Nanobody variants against 5-hydroxyisourate hydrolase

The target is 5-hydroxyisourate hydrolase: MSKITSHVLDASRGKPAEGVPISLERNNDGKWVELSKASTNSDGRAPDLWSDGMKLEAGIYRLTFDTQKYFQSIGVKGFYPHVPIVFEIHDAAQHYHVPLLISPFSYSTYRGS

The starting nanobody is: QVQLVESGGGLVQPGGSLRLSCAASGRADFGRTMAMAAWFRQAPGQGLEAVATIITNFGTSYYADSVKGRFTISRDNSKNTLYLQMNSLRAEDTAVYYCAAAESLDELNYYWGQGTLVTVSS

Backbone model:
Amino acid sequence: MSKITSHVLDASRGKPAEGVPISLERNNDGKWVELSKASTNSDGRAPDLWSDGMKLEAGIYRLTFDTQKYFQSIGVKGFYPHVPIVFEIHDAAQHYHVPLLISPFSYSTYRGS
Amino acid sequence: QVQLVESGGGLVQPGGSLRLSCAASGRADFGRTMAMAAWFRQAPGQGLEAVATIITNFGTSYYADSVKGRFTISRDNSKNTLYLQMNSLRAEDTAVYYCAAAESLDELNYYWGQGTLVTVSS
């Protein structure tokens, strides 16, 4: 089923990052429109980010991760207030998994499986 | 089968250095099949602590604050071996050190070595 999913890994601790708020937005004519919000569970996944009633369309999307809230919850100061990841979908028939690897002073993203 | 075997532990004076090695075999390949590799440690009566991790396909390394600047994780893909270079060792670095690896960043199901003891004592 075509959808957008994410997974957050705390690479500095070698474990999933639980409790990371995520927002998903689509760019409609230069304006960001929120499609959903969720928080990561104990596995670092956000299953509520994409519901079965949502339809994937081609376009420009932004996932914003509130990594500061996560690091604050474990008593750690991080460098980034949040992490916005912008990507473009050309083929709306595919599944797009966009994970985030975080540490207090670094992050990485990639298109996963 | 996945096999991880640590070596290089021992007794060392404060301020000294040690290099730990983790030889992988079977299905475990730090250059191909493992997405993440790490060193964890466990001091007596304490939980496991991630010391250093490496995301193998990106080459990005991460360190616990307590060891940053003193420890270096690296690998040699030709020898299928993960290393931990430990410099400026302190008594609080005394622990059993474990090599760990996972095939997927999405499923952190670690394979573990047996551990190697590092004792830092004057």

All structures and outcomes here are computed predictions, and none comes from a binding experiment.

Trial 1. Y62Q exchanges an aromatic ring in the binder's CDR2 for a flexible amide. The starting design, which is the first template, has no reliable placement on the target, so the partners of Tyr62 are unknown. The replacement is predicted to be damaging and is dropped. The variant cannot be placed either, so contacts offer no explanation.

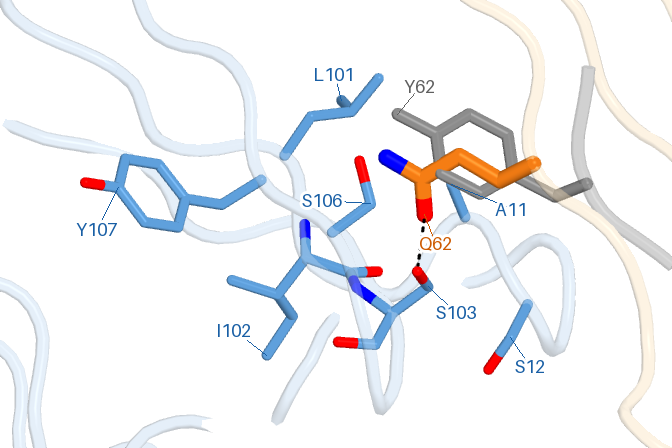
Y62Q near target Ala11, Ser12 and Ser103, with the old side chain in gray, the new one in orange and target residues in blue. Only one of the repeated predictions is pictured each time, with dashes for its possible hydrogen bonds; the text goes by what most predictions agree on, which may be fewer bonds.

Trial 2. L105V shortens a CDR3 leucine, whose contacts are likewise unknown, to a beta-branched valine. The prediction is that this is damaging, and Leu105 stays. Valine is still hydrophobic but has less reach, which may matter, though the pose is too uncertain to say.

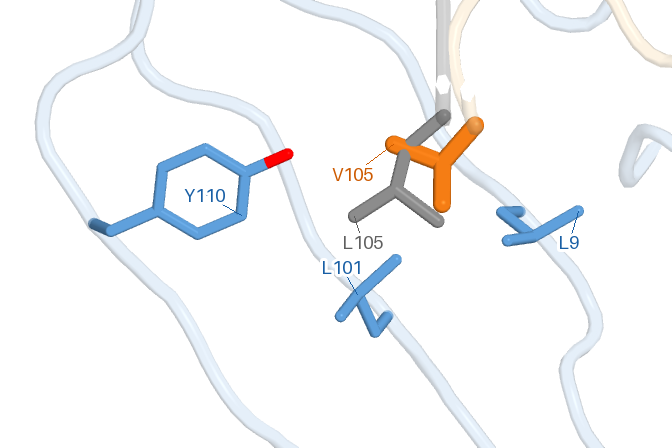
L105V with target Leu9, Leu101 and Tyr110.

Trial 3. L108F puts an aromatic ring in place of another CDR3 leucine with no assignable partners. It too is predicted to be damaging, so the template is unchanged. The larger, stiffer side chain may fit less well, but no dependable pose shows this.

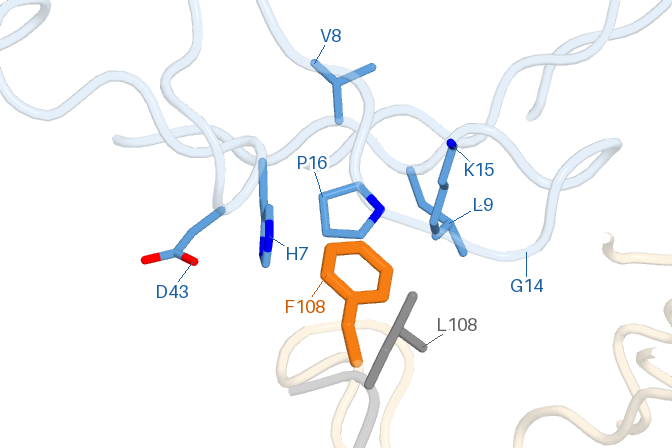
L108F with target His7, Leu9, Lys15 and Pro16.

Trial 4. Y110Q replaces the binder's Tyr110, a CDR3 residue whose contacts are undefined in this template. The computed effect is damaging, and the tyrosine is kept. Glutamine can still form hydrogen bonds but lacks the ring; with the placement unresolved, the cause stays open.

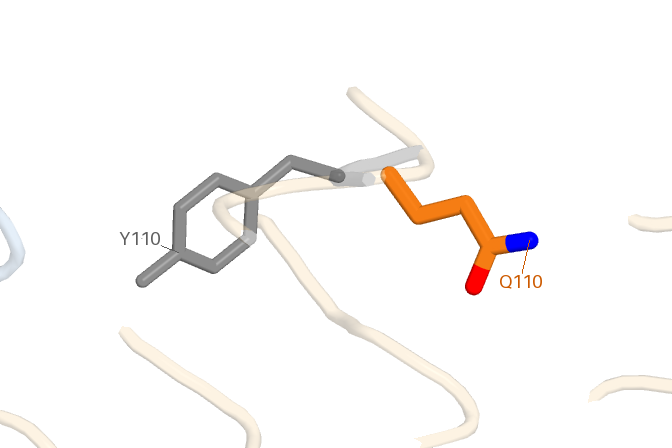
Y110Q with the old binder laid onto the new pose and no target residue close enough to draw.

Trial 5. Y62F removes a hydroxyl in CDR2, while Y110P constrains the backbone in CDR3. Neither binder tyrosine has known partners. Together the replacements are predicted to be damaging, and both are discarded. Proline could distort the loop, but the pose remains uncertain and the two effects cannot be separated.

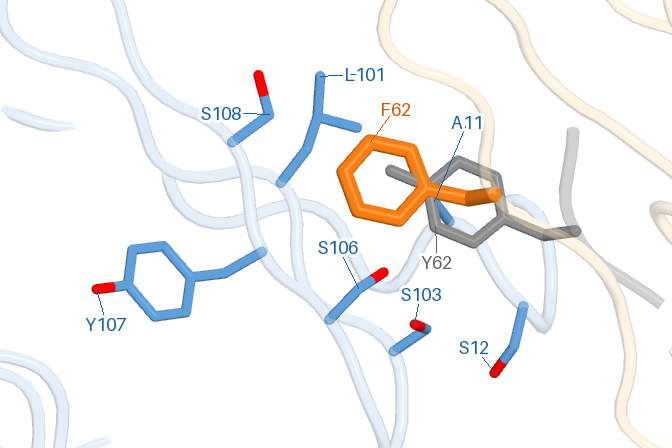
Y62F with target Ala11, Ser12, Leu101 and Ser103.

Trial 6. I55V trims a CDR2 side chain, and D106W swaps a small CDR3 acid for a large aromatic. The old residues have no assignable contacts. This pair is predicted to be advantageous and gives the new template, which has a defined pose. Val55 rests on target Leu101, while Trp106 lies against target His7, His97 and Pro99 and makes a backbone hydrogen bond to target Arg45. Burial of nonpolar surface plausibly settles the binder, although neither replacement can be credited alone.

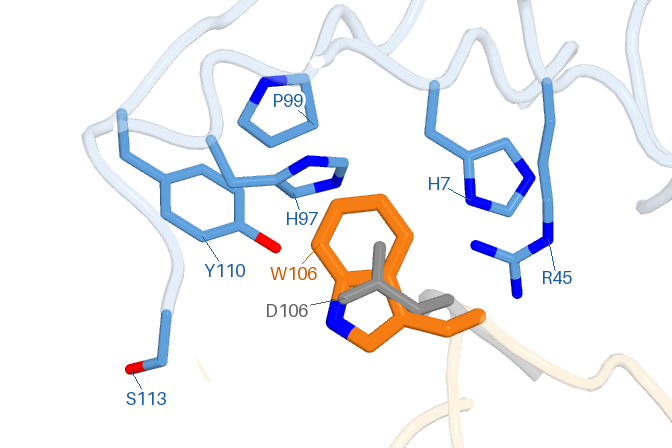
D106W with target His7, Arg45, His97 and Pro99.

Trial 7. F58D and W106E turn two binder aromatics into acids. Phe58, in CDR2, sits against target Leu101 and Tyr110, and Trp106 covers target His7, His97 and Pro99. The predicted result is severely damaging, and the template stands. The binder no longer has a reliable placement. A charge facing the nonpolar leucine and tyrosine is a likely cost, and the change at 106 may add to it.

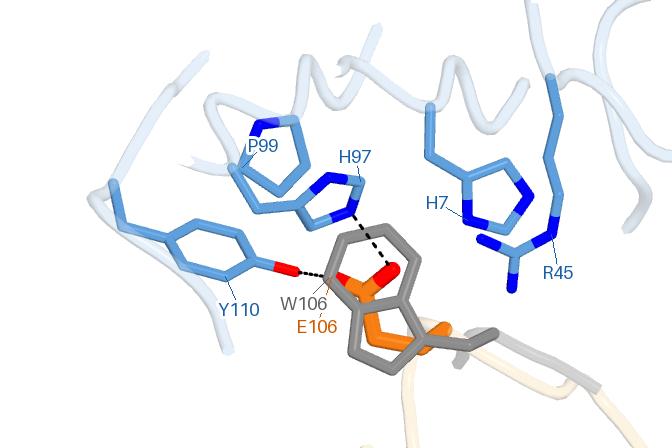
W106E with target His7, Arg45, His97 and Pro99.

Trial 8. F58I and W106Q put a branched aliphatic at the CDR2 contact with target Leu101 and Tyr110, and an amide at the CDR3 contact with target His7, His97 and Pro99. The combination is predicted to be damaging and is not kept. Ile58 only grazes target Leu101, Ser108 and Tyr110. Gln106 retains target His7 and the backbone bond to Arg45 but loses His97 and Pro99. Thinner packing at one or both sites probably accounts for the result.

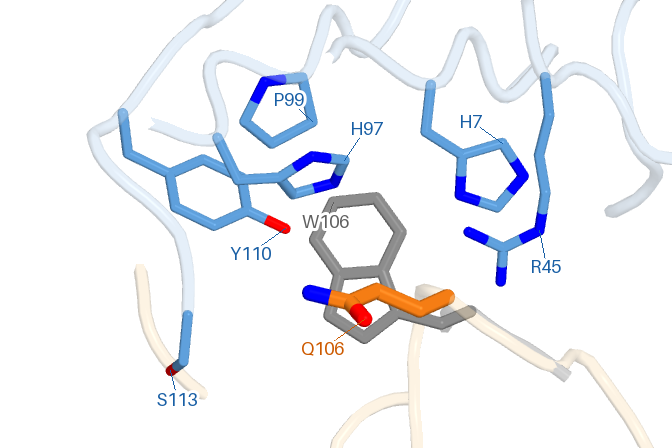
W106Q with target His7, Arg45, His97 and Pro99.

Trial 9. N57M replaces a CDR2 asparagine that makes no consistent contact with the target. The prediction is advantageous, and Met57 enters the template. It reaches target Tyr110, and the neighbouring binder Phe58 gains a contact with target Ser108. Because the replacement is made alone, the gain belongs to it. A longer, flexible, nonpolar side chain probably settles against the tyrosine ring where the short amide cannot.

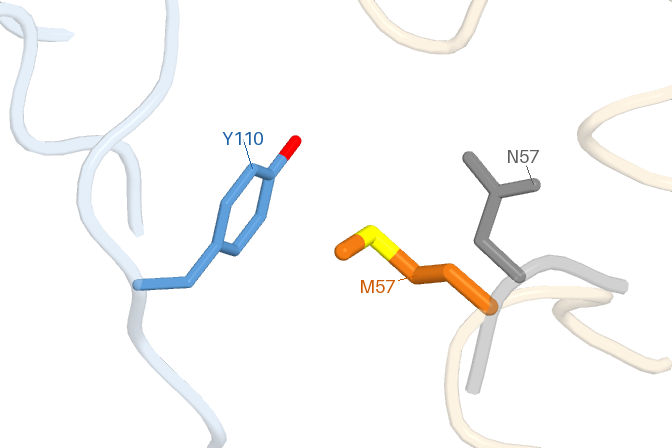
N57M with target Tyr110.

Trial 10. M57W enlarges the CDR2 residue on target Tyr110, and L105N makes polar the CDR3 residue on target Leu9. This is predicted to be strongly damaging, so neither is adopted. The pose shifts: Trp57 still meets target Tyr110, but Asn105 only brushes target His97 and Ser113. Binder Phe58 leaves target Leu101 and Tyr110, and Trp106 loses its bond to target Arg45. New contacts from binder Ala35 to target Tyr110 and from binder Met36 to target Leu9 and Ala11 apparently do not compensate. Either the added bulk or the loss of a hydrophobic anchor could drive the shift.

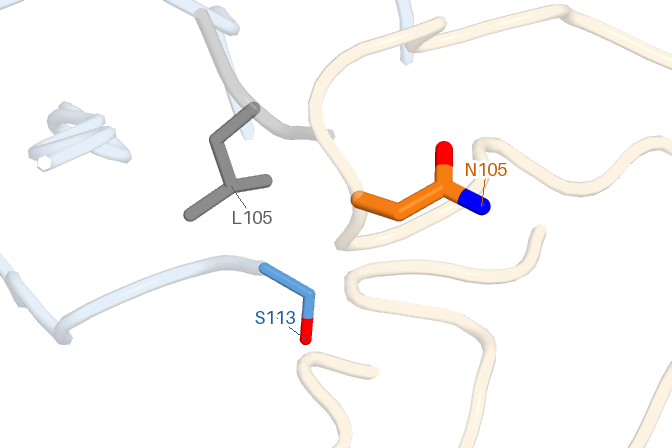
L105N with target Ser113, the old binder laid onto the new pose.

Trial 11. A37I enlarges a CDR1 residue with no lasting target contact, and W106D restores the starting aspartate in CDR3. In this template Trp106 touches target His7, His97, Gly112 and Ser113, with a hydrogen bond to target Tyr110 and a backbone bond to Arg45. The pair is predicted to be tolerated, with essentially no change, and the template is retained. Ile37 makes no lasting contact either. Asp106 keeps the backbone bond and hydrogen-bonds to target His7, which suggests that a well-placed polar interaction can offset the lost ring.

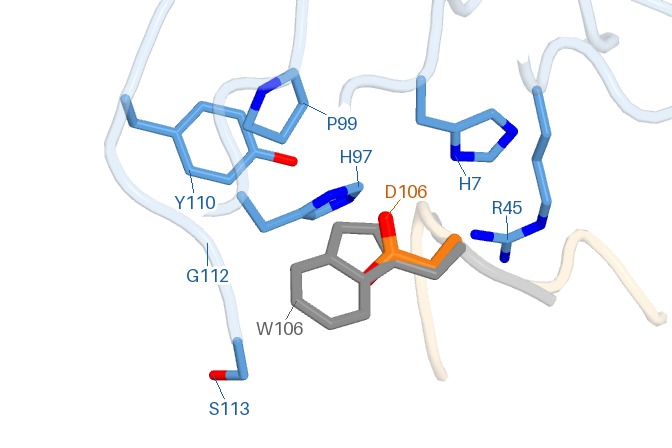
W106D with target His7, Arg45, His97 and Tyr110.

Trial 12. M57F puts a ring at the CDR2 contact with target Tyr110, and W106Y shrinks the CDR3 ring lying on target His7, His97, Gly112 and Ser113. The modelled effect is heavily damaging, and both are dropped. Phe57 still meets target Tyr110. Tyr106 keeps the backbone bond and rests on target Arg45 and His97, but gives up the other partners of the tryptophan. Losing target His7 may be important, though a rigid ring at 57 could also be responsible.

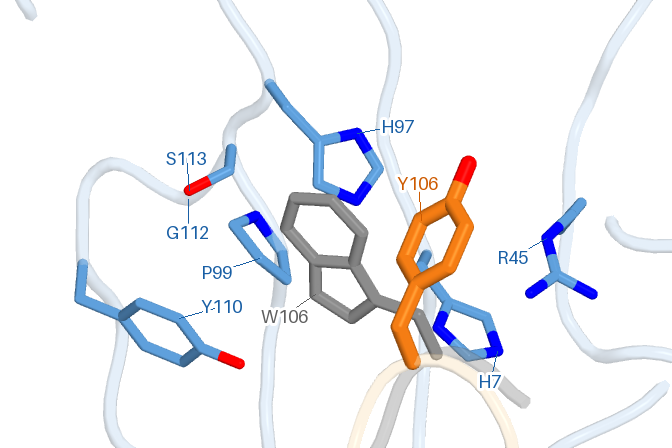
W106Y with target His7, Arg45, His97 and Ser113.

Trial 13. F58M replaces the CDR2 ring that touches target Leu101, Ser108 and Tyr110, and W106S removes the CDR3 ring from target His7, His97, Gly112 and Ser113. These replacements are predicted to be very damaging, leaving the template as it is. Met58 keeps the same partners, whereas Ser106 holds only the backbone bond to target Arg45. The contacts point to the uncovered target histidines as the likelier cause, without excluding a poorer fit of methionine.

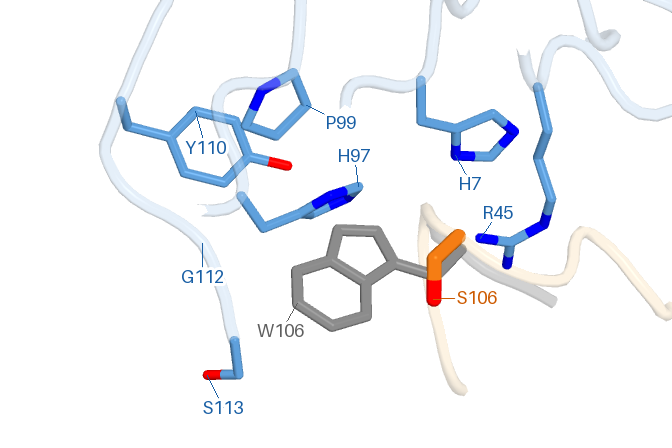
W106S with target His7, Arg45, His97 and Gly112.

Trial 14. W106D and E107D place adjacent aspartates in CDR3. Trp106 lies across target His7, His97, Gly112 and Ser113, and Glu107 just reaches target Arg45. The pair is predicted to be advantageous and is carried into the template. Asp106 sits against target His7, hydrogen-bonds to His7 and His97, and makes backbone bonds to His7 and Arg45. Asp107 still only skims target Arg45, while binder Leu105 gains target Leu101 and Tyr110. The shorter side chains may let the loop seat more closely. W106D gives no gain alongside A37I in trial 11, so either E107D helps here or A37I masks a benefit there.

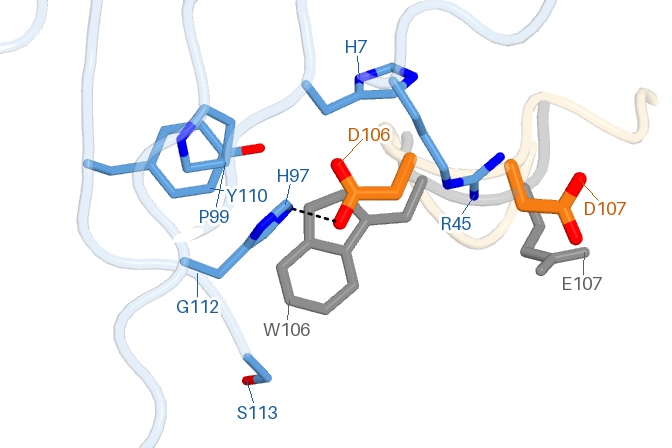
W106D and E107D with target His7, Arg45, His97 and Tyr110.

Trial 15. V55I restores the starting isoleucine at the CDR2 contact with target Leu101, and M57R puts a charge at the contact with target Tyr110. The computed outcome is tolerated, about level with the template, and neither is carried forward. Ile55 stays on target Leu101, but Arg57 meets target Tyr110 only lightly. Binder Phe58 loses target Ser108, Leu105 loses target Tyr110, and Asp106 loses a hydrogen bond to target His7. The contacts do not explain why these losses cost so little.

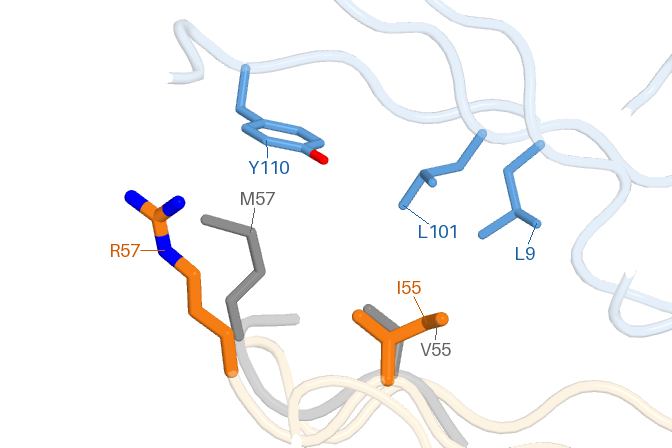
V55I and M57R with target Leu9, Leu101 and Tyr110.

Trial 16. Y110S shortens the binder's Tyr110, in CDR3, which hydrogen-bonds to the backbone of target Gly14. This single replacement is predicted to be severely damaging, and the tyrosine stays. The variant has no trustworthy pose. Serine also carries a hydroxyl but probably cannot span the same distance, and the ring may additionally support the shape of CDR3.

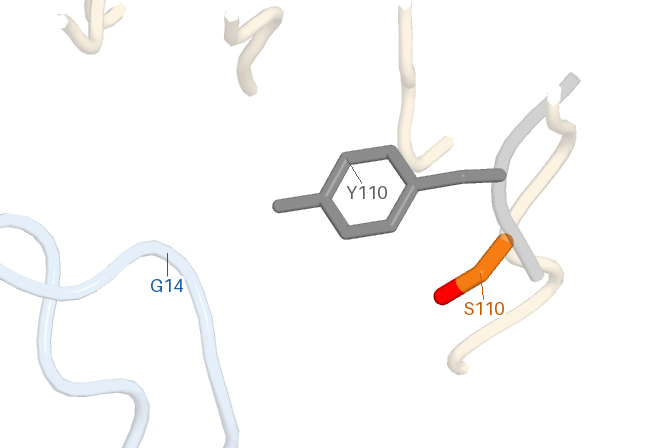
Binder replacement Y110S with target Gly14.

Trial 17. Y62F takes the hydroxyl from the CDR2 ring lying on target Ala11, Ser12 and Ser103, and D107S removes a CDR3 charge at the edge of target Arg45. The pair is predicted to be damaging and is not adopted. Phe62 and Ser107 keep the same partners, but binder Val55 loses target Leu101. Removing the hydroxyl might nudge CDR2, or the acid might matter through its attraction to the arginine; the trial does not distinguish these.

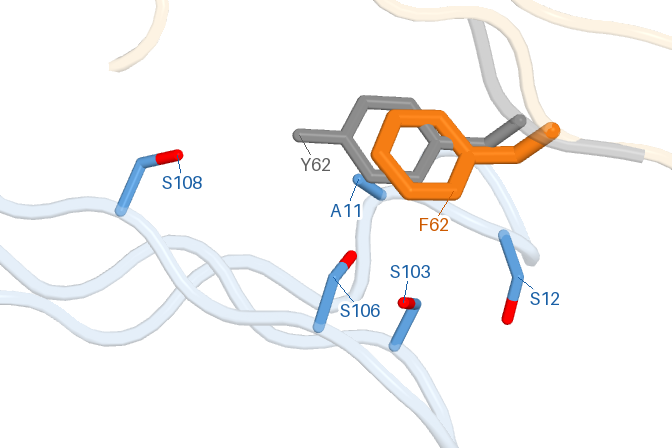
Y62F with target Ala11, Ser12 and Ser103.

The best-ranked variant of the series is the template from trial 14: QVQLVESGGGLVQPGGSLRLSCAASGRADFGRTMAMAAWFRQAPGQGLEAVATIVTMFGTSYYADSVKGRFTISRDNSKNTLYLQMNSLRAEDTAVYYCAAAESLDDLNYYWGQGTLVTVSS

It differs from the start by I55V, N57M and E107D, with position 106 back at aspartate. It is predicted to be far better than the starting design, and its interface is modelled with moderate confidence.

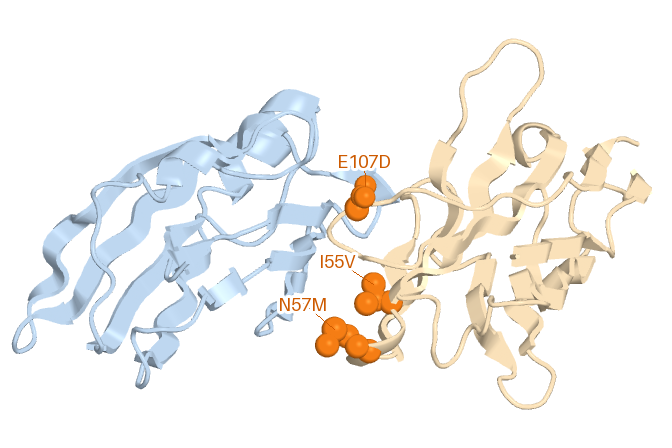
The final complex, with the target in pale blue, the binder in pale orange and the side chains that differ from the start as orange spheres.

The predictions favor nonpolar cover over target Leu9, Leu101 and Tyr110. Binder Val55, Met57 and Phe58 supply it from CDR2, and Leu105 and Leu108 from CDR3, with Leu108 also lying against target Lys15. Methionine over asparagine at 57 is the only gain isolated by a single replacement, although arginine there is tolerated together with isoleucine at 55.

Around that patch, the predictions favor precisely placed polar groups. Binder position 106 does best when it engages both target His7 and His97 and keeps its backbone bond to Arg45. Tryptophan does this by packing, and aspartate, in the better-ranked pairing with Asp107, by hydrogen bonding. The target loop from Ala11 to Gly14 is held by binder Ala50, in the framework, against Arg13, by binder Tyr62 against Ala11 and Ser12, and by hydrogen bonds from binder Thr53 and Tyr110 to the backbone of Ala11 and Gly14 respectively.

The predictions argue most clearly against replacing binder Tyr110, and also against glutamine at 62, valine at 105 and phenylalanine at 108. On the weaker evidence of paired replacements, they disfavor aromatic rings at 57, loss of the ring at 58, phenylalanine at 62, asparagine at 105, and side chains at 106 that let go of target His7.